# Binding the loops and strands of a cupin barrel

How does a small helical protein grip a site where much of the rim is glycine and proline? Such loops offer little side-chain surface, so a binder has to work with backbone groups and scattered charges, beside strands that mix hydrophobic and polar residues. The target here is a Cupin 2 conserved barrel domain protein from Actinomycetes, and its partner is a 71-residue minibinder.

Target sequence: MIPAAARTDTRGNDVTEPHQGAGPVVIPAEQLRLPGGRTLRFEGKDHGSGVSFFLVISNPGEGPALHRHPYTETWSVLEGEATIRIGDEDVVAHAGDTTVVPPDTWHAFTNTGDGDLRMMCIHASPVMLQDDHPAP

Starting binder: MDEELYELKEKFKDLLSDEMFEEIKKASKKNPNVVKRILALYDEKLENVSPDDIDVKELVSEVVRDSQFPY

Every structure and binding effect described here is a computational prediction, not a measurement. Each variant is made from the baseline, the best design so far, and compared with it.

## The helices and the C-terminal tail

The Lys29Arg/Glu44Trp variant, altered in binder helices 2 and 3, is predicted to bind worse than the baseline. Lys29 only grazes target Ala65, whereas Glu44 forms a salt bridge with target Arg33. Tryptophan cannot pair charges, a plausible cost, but the variant has no reliable placement on the target and the swaps cannot be separated.

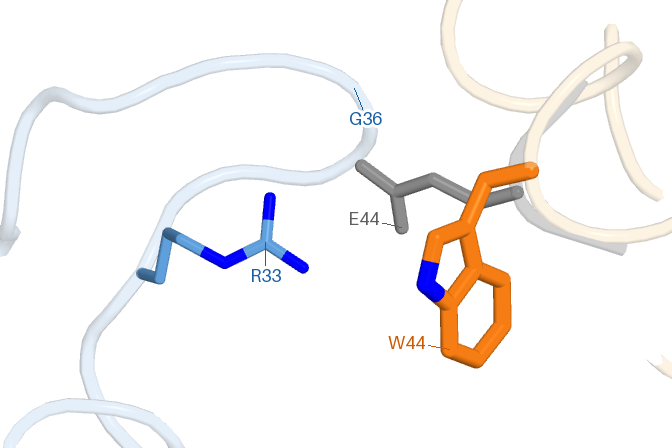
Glu44Trp near target Arg33 and Gly36, laid onto the earlier pose, with the old side chain gray, the new one orange and target residues blue. Here and below, any dashes link polar atoms that lie close in one sampled model; only those that persist from model to model count as bonds in the text.

Following Pro70Asp, in the binder's tail, the modelled complex is less stable. Pro70 rests against target Met128 and Gln130, and with aspartate the binding geometry becomes uncertain. A carboxylate may be a poor substitute for a nonpolar ring on that surface.

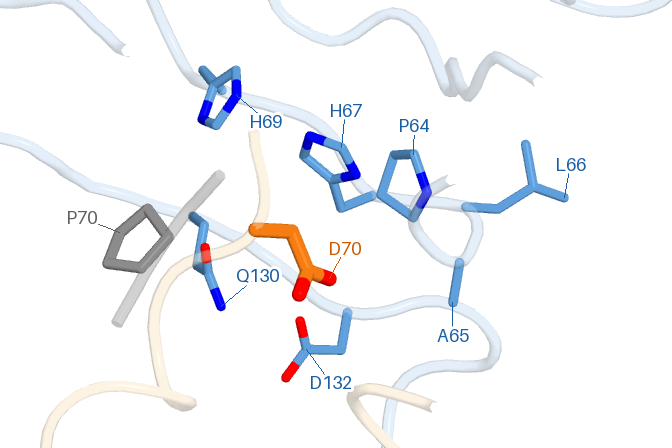
Pro70Asp near target His67, His69, Gln130 and Asp132.

The verdict on Arg37Gln, in binder helix 3, is weaker predicted binding. Arg37 hydrogen-bonds to the backbone of target Pro35 and lies against Gly36. Glutamine can also donate hydrogen bonds, but it is shorter and neutral. It may fall short of the loop, though no dependable pose shows this.

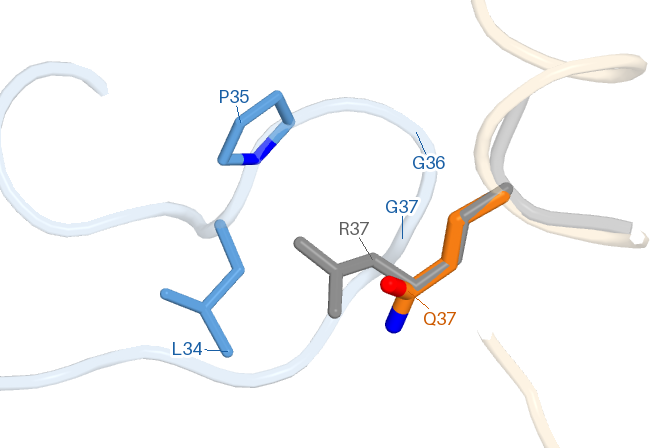
Arg37Gln beside target Leu34, Pro35, Gly36 and Gly37.

With Asp66Ser/Tyr71Pro, in helix 4 and at the binder's C-terminus, predicted engagement of the target intensifies greatly. Ser66 stays against target Pro35, replacing the aspartate's salt bridge to target Arg41 with a backbone hydrogen bond. Tyr71 contacts target Phe54 and Pro64, its backbone bonding to His67 and His69. Pro71 keeps the His67 bond and nestles against target Phe54, Val56 and Phe109.

The compact ring probably suits these hydrophobic strand residues, although the gain belongs to the pair. Both swaps enter the baseline.

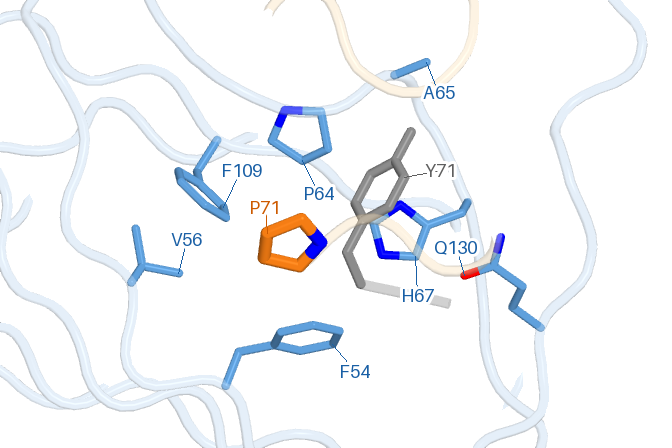
Tyr71Pro among target Phe54, Val56, Pro64, His67 and Phe109.

The Lys30Tyr/Arg37Thr variant is expected to lose much of its affinity. Lys30, in binder helix 2, makes a salt bridge with target Asp132 and a main-chain hydrogen bond with Ala65. Arg37 now lies along target Leu34, Gly36 and Gly37 while bonding to Pro35. The variant cannot be placed with confidence, perhaps because two long, positive anchors go at once.

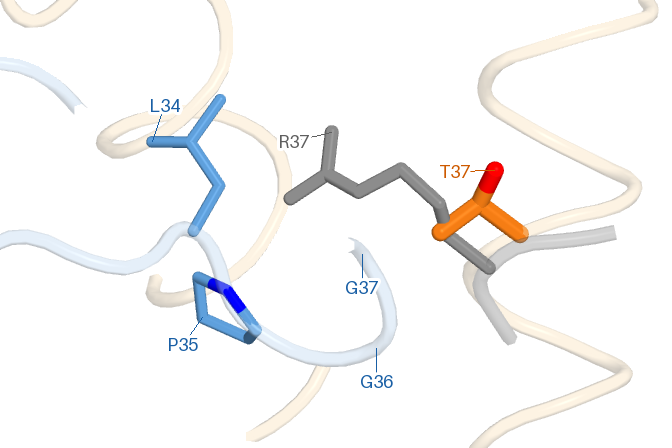
Arg37Thr, laid onto the earlier pose, beside target Leu34 to Gly37.

Set against the baseline, Ser66Glu in helix 4 is computed to bind worse. Glutamate keeps the contact with target Pro35 and trades the backbone bond to target Arg41 for a salt bridge, while binder Leu41 loses touch with target Gly36. The charge pair apparently does not repay the cost of fitting a longer side chain.

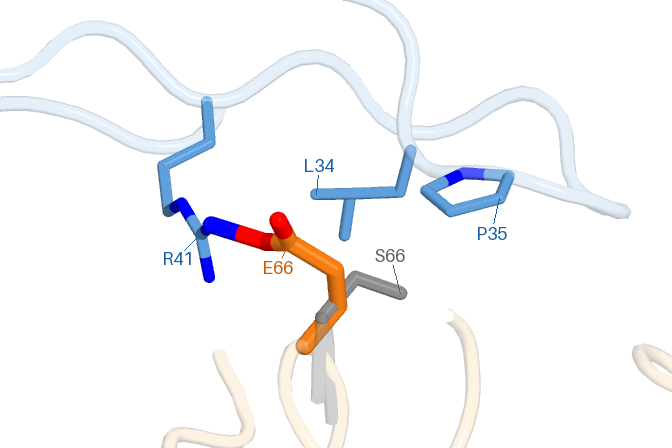
Ser66Glu beside target Leu34, Pro35 and Arg41.

After Arg37Phe/Pro71Met, the predicted complex is far less stable. Phenylalanine cannot supply arginine's hydrogen bond to target Pro35, and methionine puts a flexible chain in place of the ring that meets target Phe54, Val56 and Phe109. Either could hurt, and there is no trustworthy pose to examine.

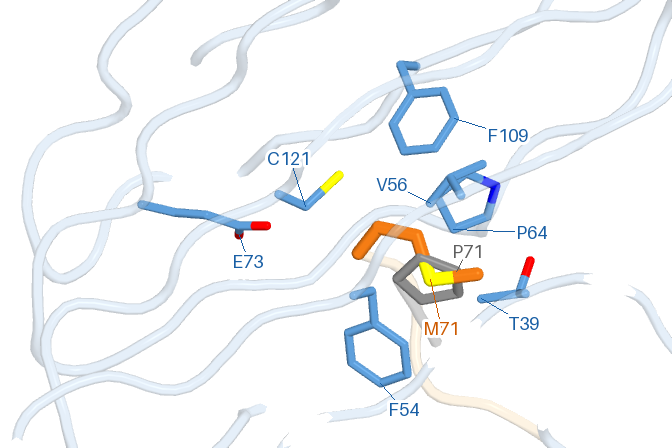
Pro71Met among target Phe54, Val56, Phe109 and Cys121.

## The interhelical loop and the barrel's rim

For Pro32Asn, in the loop joining binder helices 2 and 3, the verdict is a large predicted improvement. Proline simply leans on target Gly63. Asparagine hydrogen-bonds to the backbones of target Gly61 and Gly63 and contacts target Glu62, which binder Asn33 now touches too. Glycine leaves the main chain accessible, and a small amide seems well matched to it. Asn32 is carried forward.

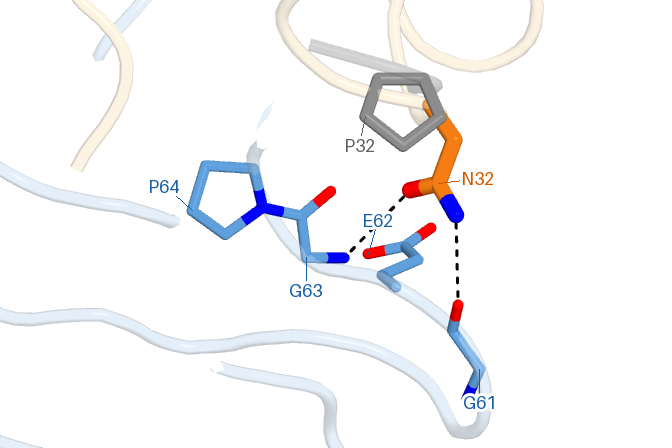
Pro32Asn beside target Gly61, Glu62, Gly63 and Pro64.

Modelled engagement wanes sharply with Asn32Leu/Pro71Tyr. Leucine is about asparagine's size, but its side chain cannot bond to target Gly61 or Gly63. Tyrosine restores a bulky terminus where proline fits against the target's strands. No convincing pose emerges, and both swaps may contribute.

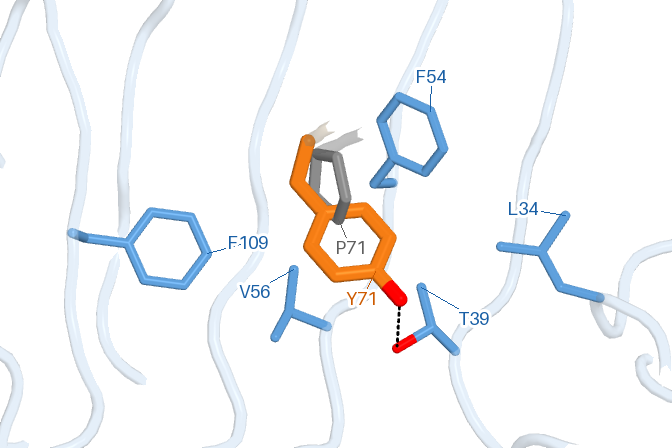
Pro71Tyr near target Phe54, Val56 and Phe109.

The Arg37Val/Ala40Asn variant, with both swaps in helix 3, is predicted to lose affinity. Both positions still touch target Gly36, and Asn40 adds a bond to its backbone, but valine gives up the bond to target Pro35. Binder Lys36 gains a salt bridge to target Glu62, and binder Leu41 reaches Pro35. These additions apparently fail to offset the lost arginine, unless Asn40 carries a cost of its own.

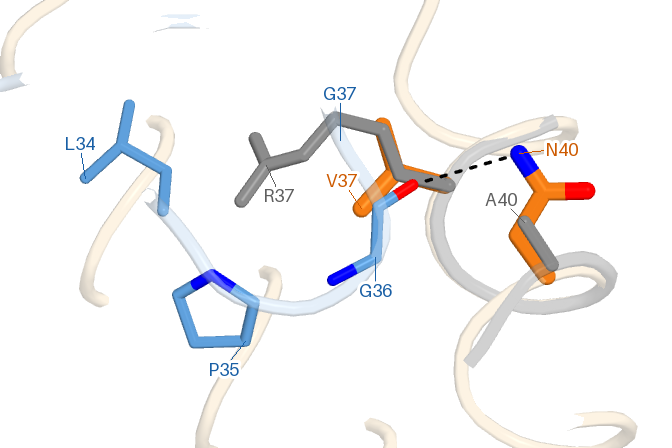
Arg37Val/Ala40Asn along target Leu34 to Gly37.

Compared with the baseline, Pro71Arg is judged a worse binder in the prediction. The terminal residue loses its packing against target Phe54, Val56 and Phe109 and its backbone bond to His67, and merely brushes Gln130. That hydrophobic patch is probably inhospitable to a long, charged side chain.

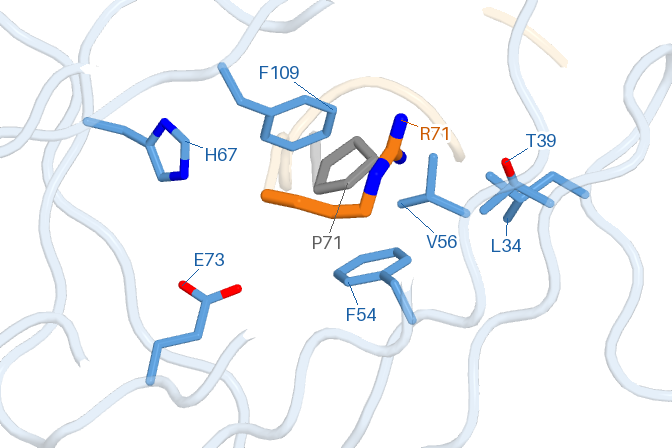
Pro71Arg with target Phe54, Val56, His67 and Phe109.

Following Arg37Lys/Leu41Tyr, in helix 3, the modelled complex is about equally stable. Lysine stays on target Gly36 but lacks the bond to Pro35, while tyrosine covers both residues where leucine touches only Gly36. Keeping a long, positive side chain may soften the loss, or the ring may compensate. Neither swap is kept.

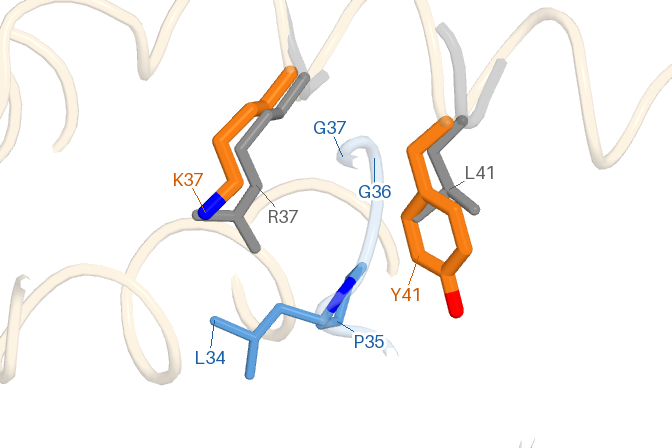
Arg37Lys/Leu41Tyr along target Leu34 to Gly37.

The verdict on Asn32Val/Phe69Thr is much poorer predicted binding. Valine lacks the amide that bonds to target Gly61 and Gly63. In the binder's tail, Phe69 spreads across target Phe54, His69, His123 and Met128 to Gln130, an area threonine could hardly cover. The variant's position is unresolved, and neither swap can be blamed alone.

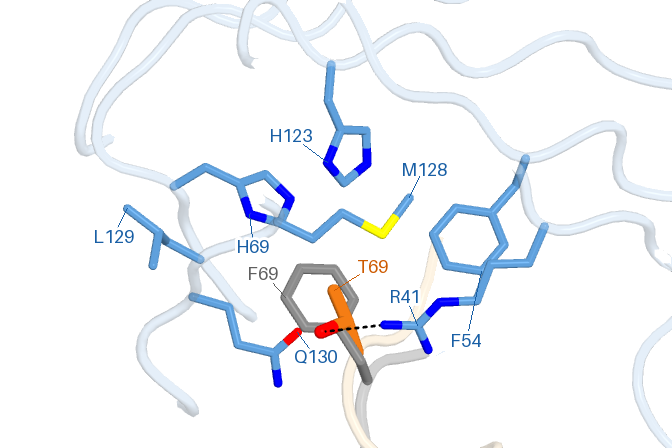
Phe69Thr among target Phe54, His69, His123, Met128 and Gln130.

With Arg37Tyr/Glu44Asp, predicted engagement falls steeply. Tyr37 lies on target Gly36 and Gly37 without arginine's bond to Pro35. Asp44 keeps its charge but, one methylene shorter, loses the salt bridge to target Arg33. Binder Ala40 also leaves Gly36, suggesting a looser hold along helix 3.

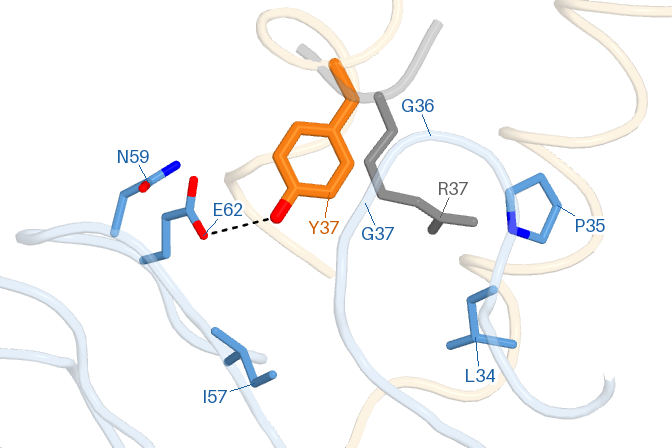
Arg37Tyr near target Leu34, Pro35, Gly36 and Gly37.

## Around the target's proline-glycine loops

The Ser66Trp variant is expected to lose affinity. In this baseline, serine contacts only target Pro35, while tryptophan also reaches target Leu34 and Arg41, so the contacts alone do not explain the loss. Taken with the glutamate result, it suggests that this spot on helix 4 prefers a small residue.

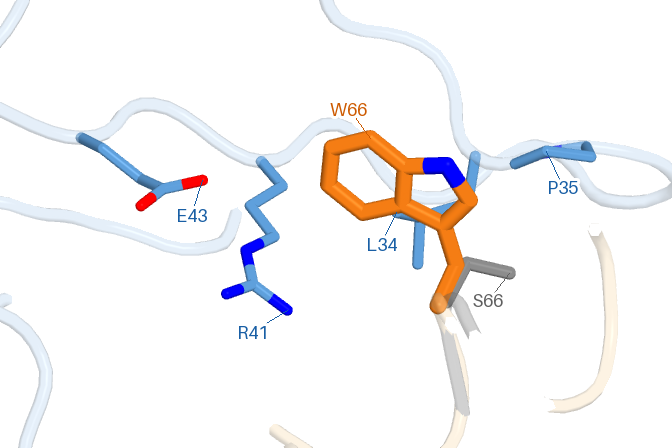
Ser66Trp beside target Leu34, Pro35, Arg41 and Glu43.

Against the baseline, Asn32His is computed to bind far worse. Histidine still hydrogen-bonds to target Gly63, but the bond to Gly61 and the packing on target Glu62 are gone. Polarity alone seems insufficient in this binder loop: the amide's geometry probably lets it bridge both glycines.

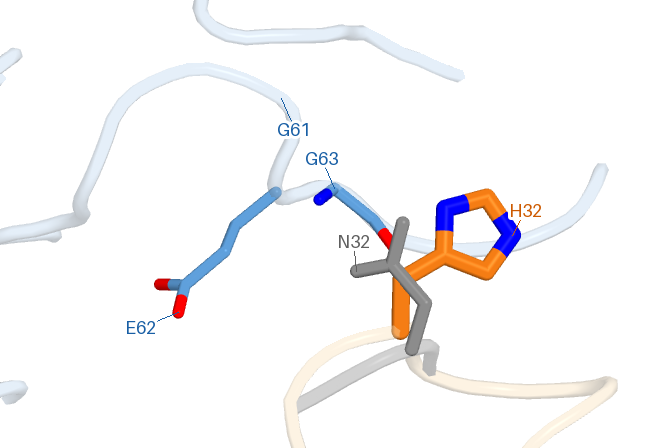
Asn32His beside target Gly61, Glu62 and Gly63.

After Leu41Phe, the predicted complex is about as stable as before. The ring extends this helix 3 contact from target Gly36 to Pro35 as well. Aromatic rings often stack well on proline, but here the added contact brings no clear benefit, and leucine stays.

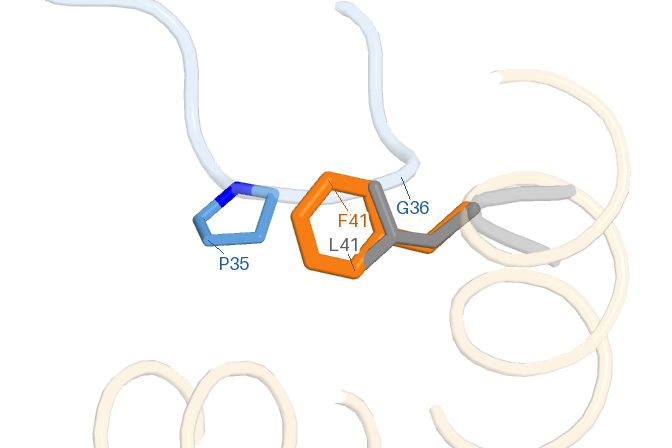
Leu41Phe against target Pro35 and Gly36.

For Leu41Tyr/Pro70Ser, the verdict is improved predicted binding. Tyr41 adds target Pro35 to leucine's Gly36 contact. Pro70, which in this baseline rests on target Pro64, gives way to a serine that touches target His67 and bonds to Gln130 through both backbone and side chain. Binder Pro71 gains target Pro64 and Cys121, and binder Arg37 gains target Leu34, while the binder's own Glu62 leaves Pro35.

Serine may let the tail seat more closely, but neither swap is tested alone. Both join the baseline.

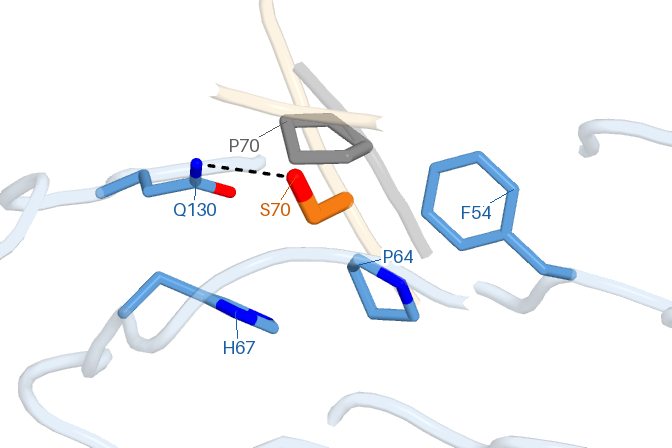
Pro70Ser among target Phe54, Pro64, His67 and Gln130.

Modelled engagement by the Arg37Thr/Glu44Trp variant weakens greatly. It removes the arginine that holds target Leu34, Pro35 and Gly36, along with the glutamate paired with target Arg33. No reliable pose remains, consistent with helix 3 depending on these polar anchors.

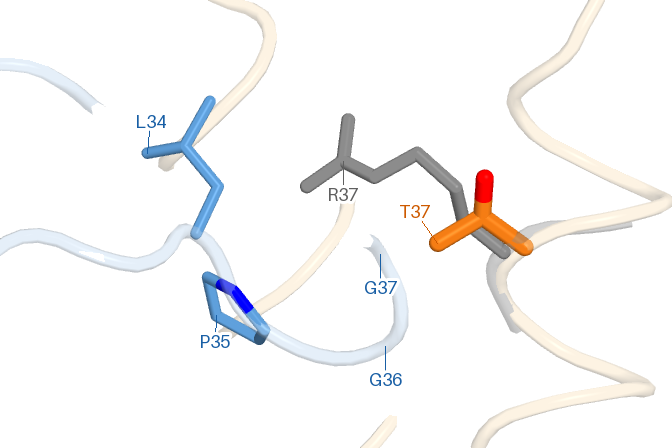
Arg37Thr beside target Leu34 to Gly37.

## The interface as a whole

The best design carries Pro32Asn/Leu41Tyr/Asp66Ser/Pro70Ser/Tyr71Pro and is predicted to bind far better than the start, with a confidently modelled interface.

Final binder: MDEELYELKEKFKDLLSDEMFEEIKKASKKNNNVVKRILAYYDEKLENVSPDDIDVKELVSEVVRSSQFSP

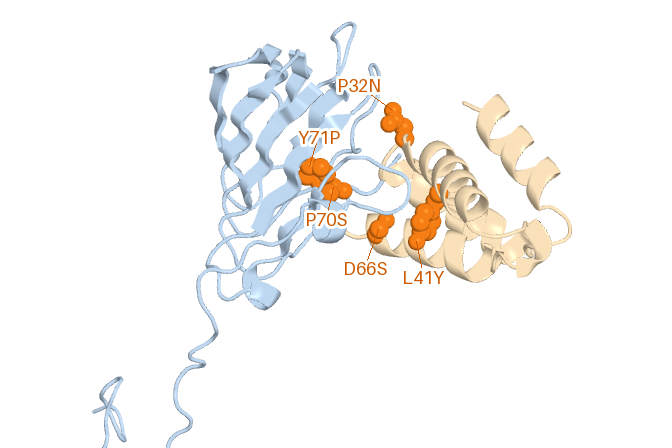
The final complex, with the target pale blue, the binder pale orange and side chains that differ from the start as orange spheres.

The predictions favor a binder that hydrogen-bonds to the target's exposed loop backbone. Binder Asn32 is the clearest case, bridging target Gly61 and Gly63. Position 37 favors a long, positive side chain, with arginine bonding to target Pro35 and lysine tolerated alongside Tyr41. Binder Glu44 and Lys30 supply salt bridges to target Arg33 and Asp132, though their separate worth is untested.

At the tail, the favored arrangement is a compact Pro71 against target Phe54, Val56 and Phe109, a small, neutral Ser70 bonding to target Gln130, and an aromatic Phe69 by target Met128. Binder position 66 does best small, while 41 accepts leucine or an aromatic ring.

The predictions argue against charge at binder position 71, aspartate at 70, bulk at 66, and replacing the amide at 32 or the positive charge at 37. On this target, extra contacts or a new salt bridge do not by themselves mean stronger predicted binding.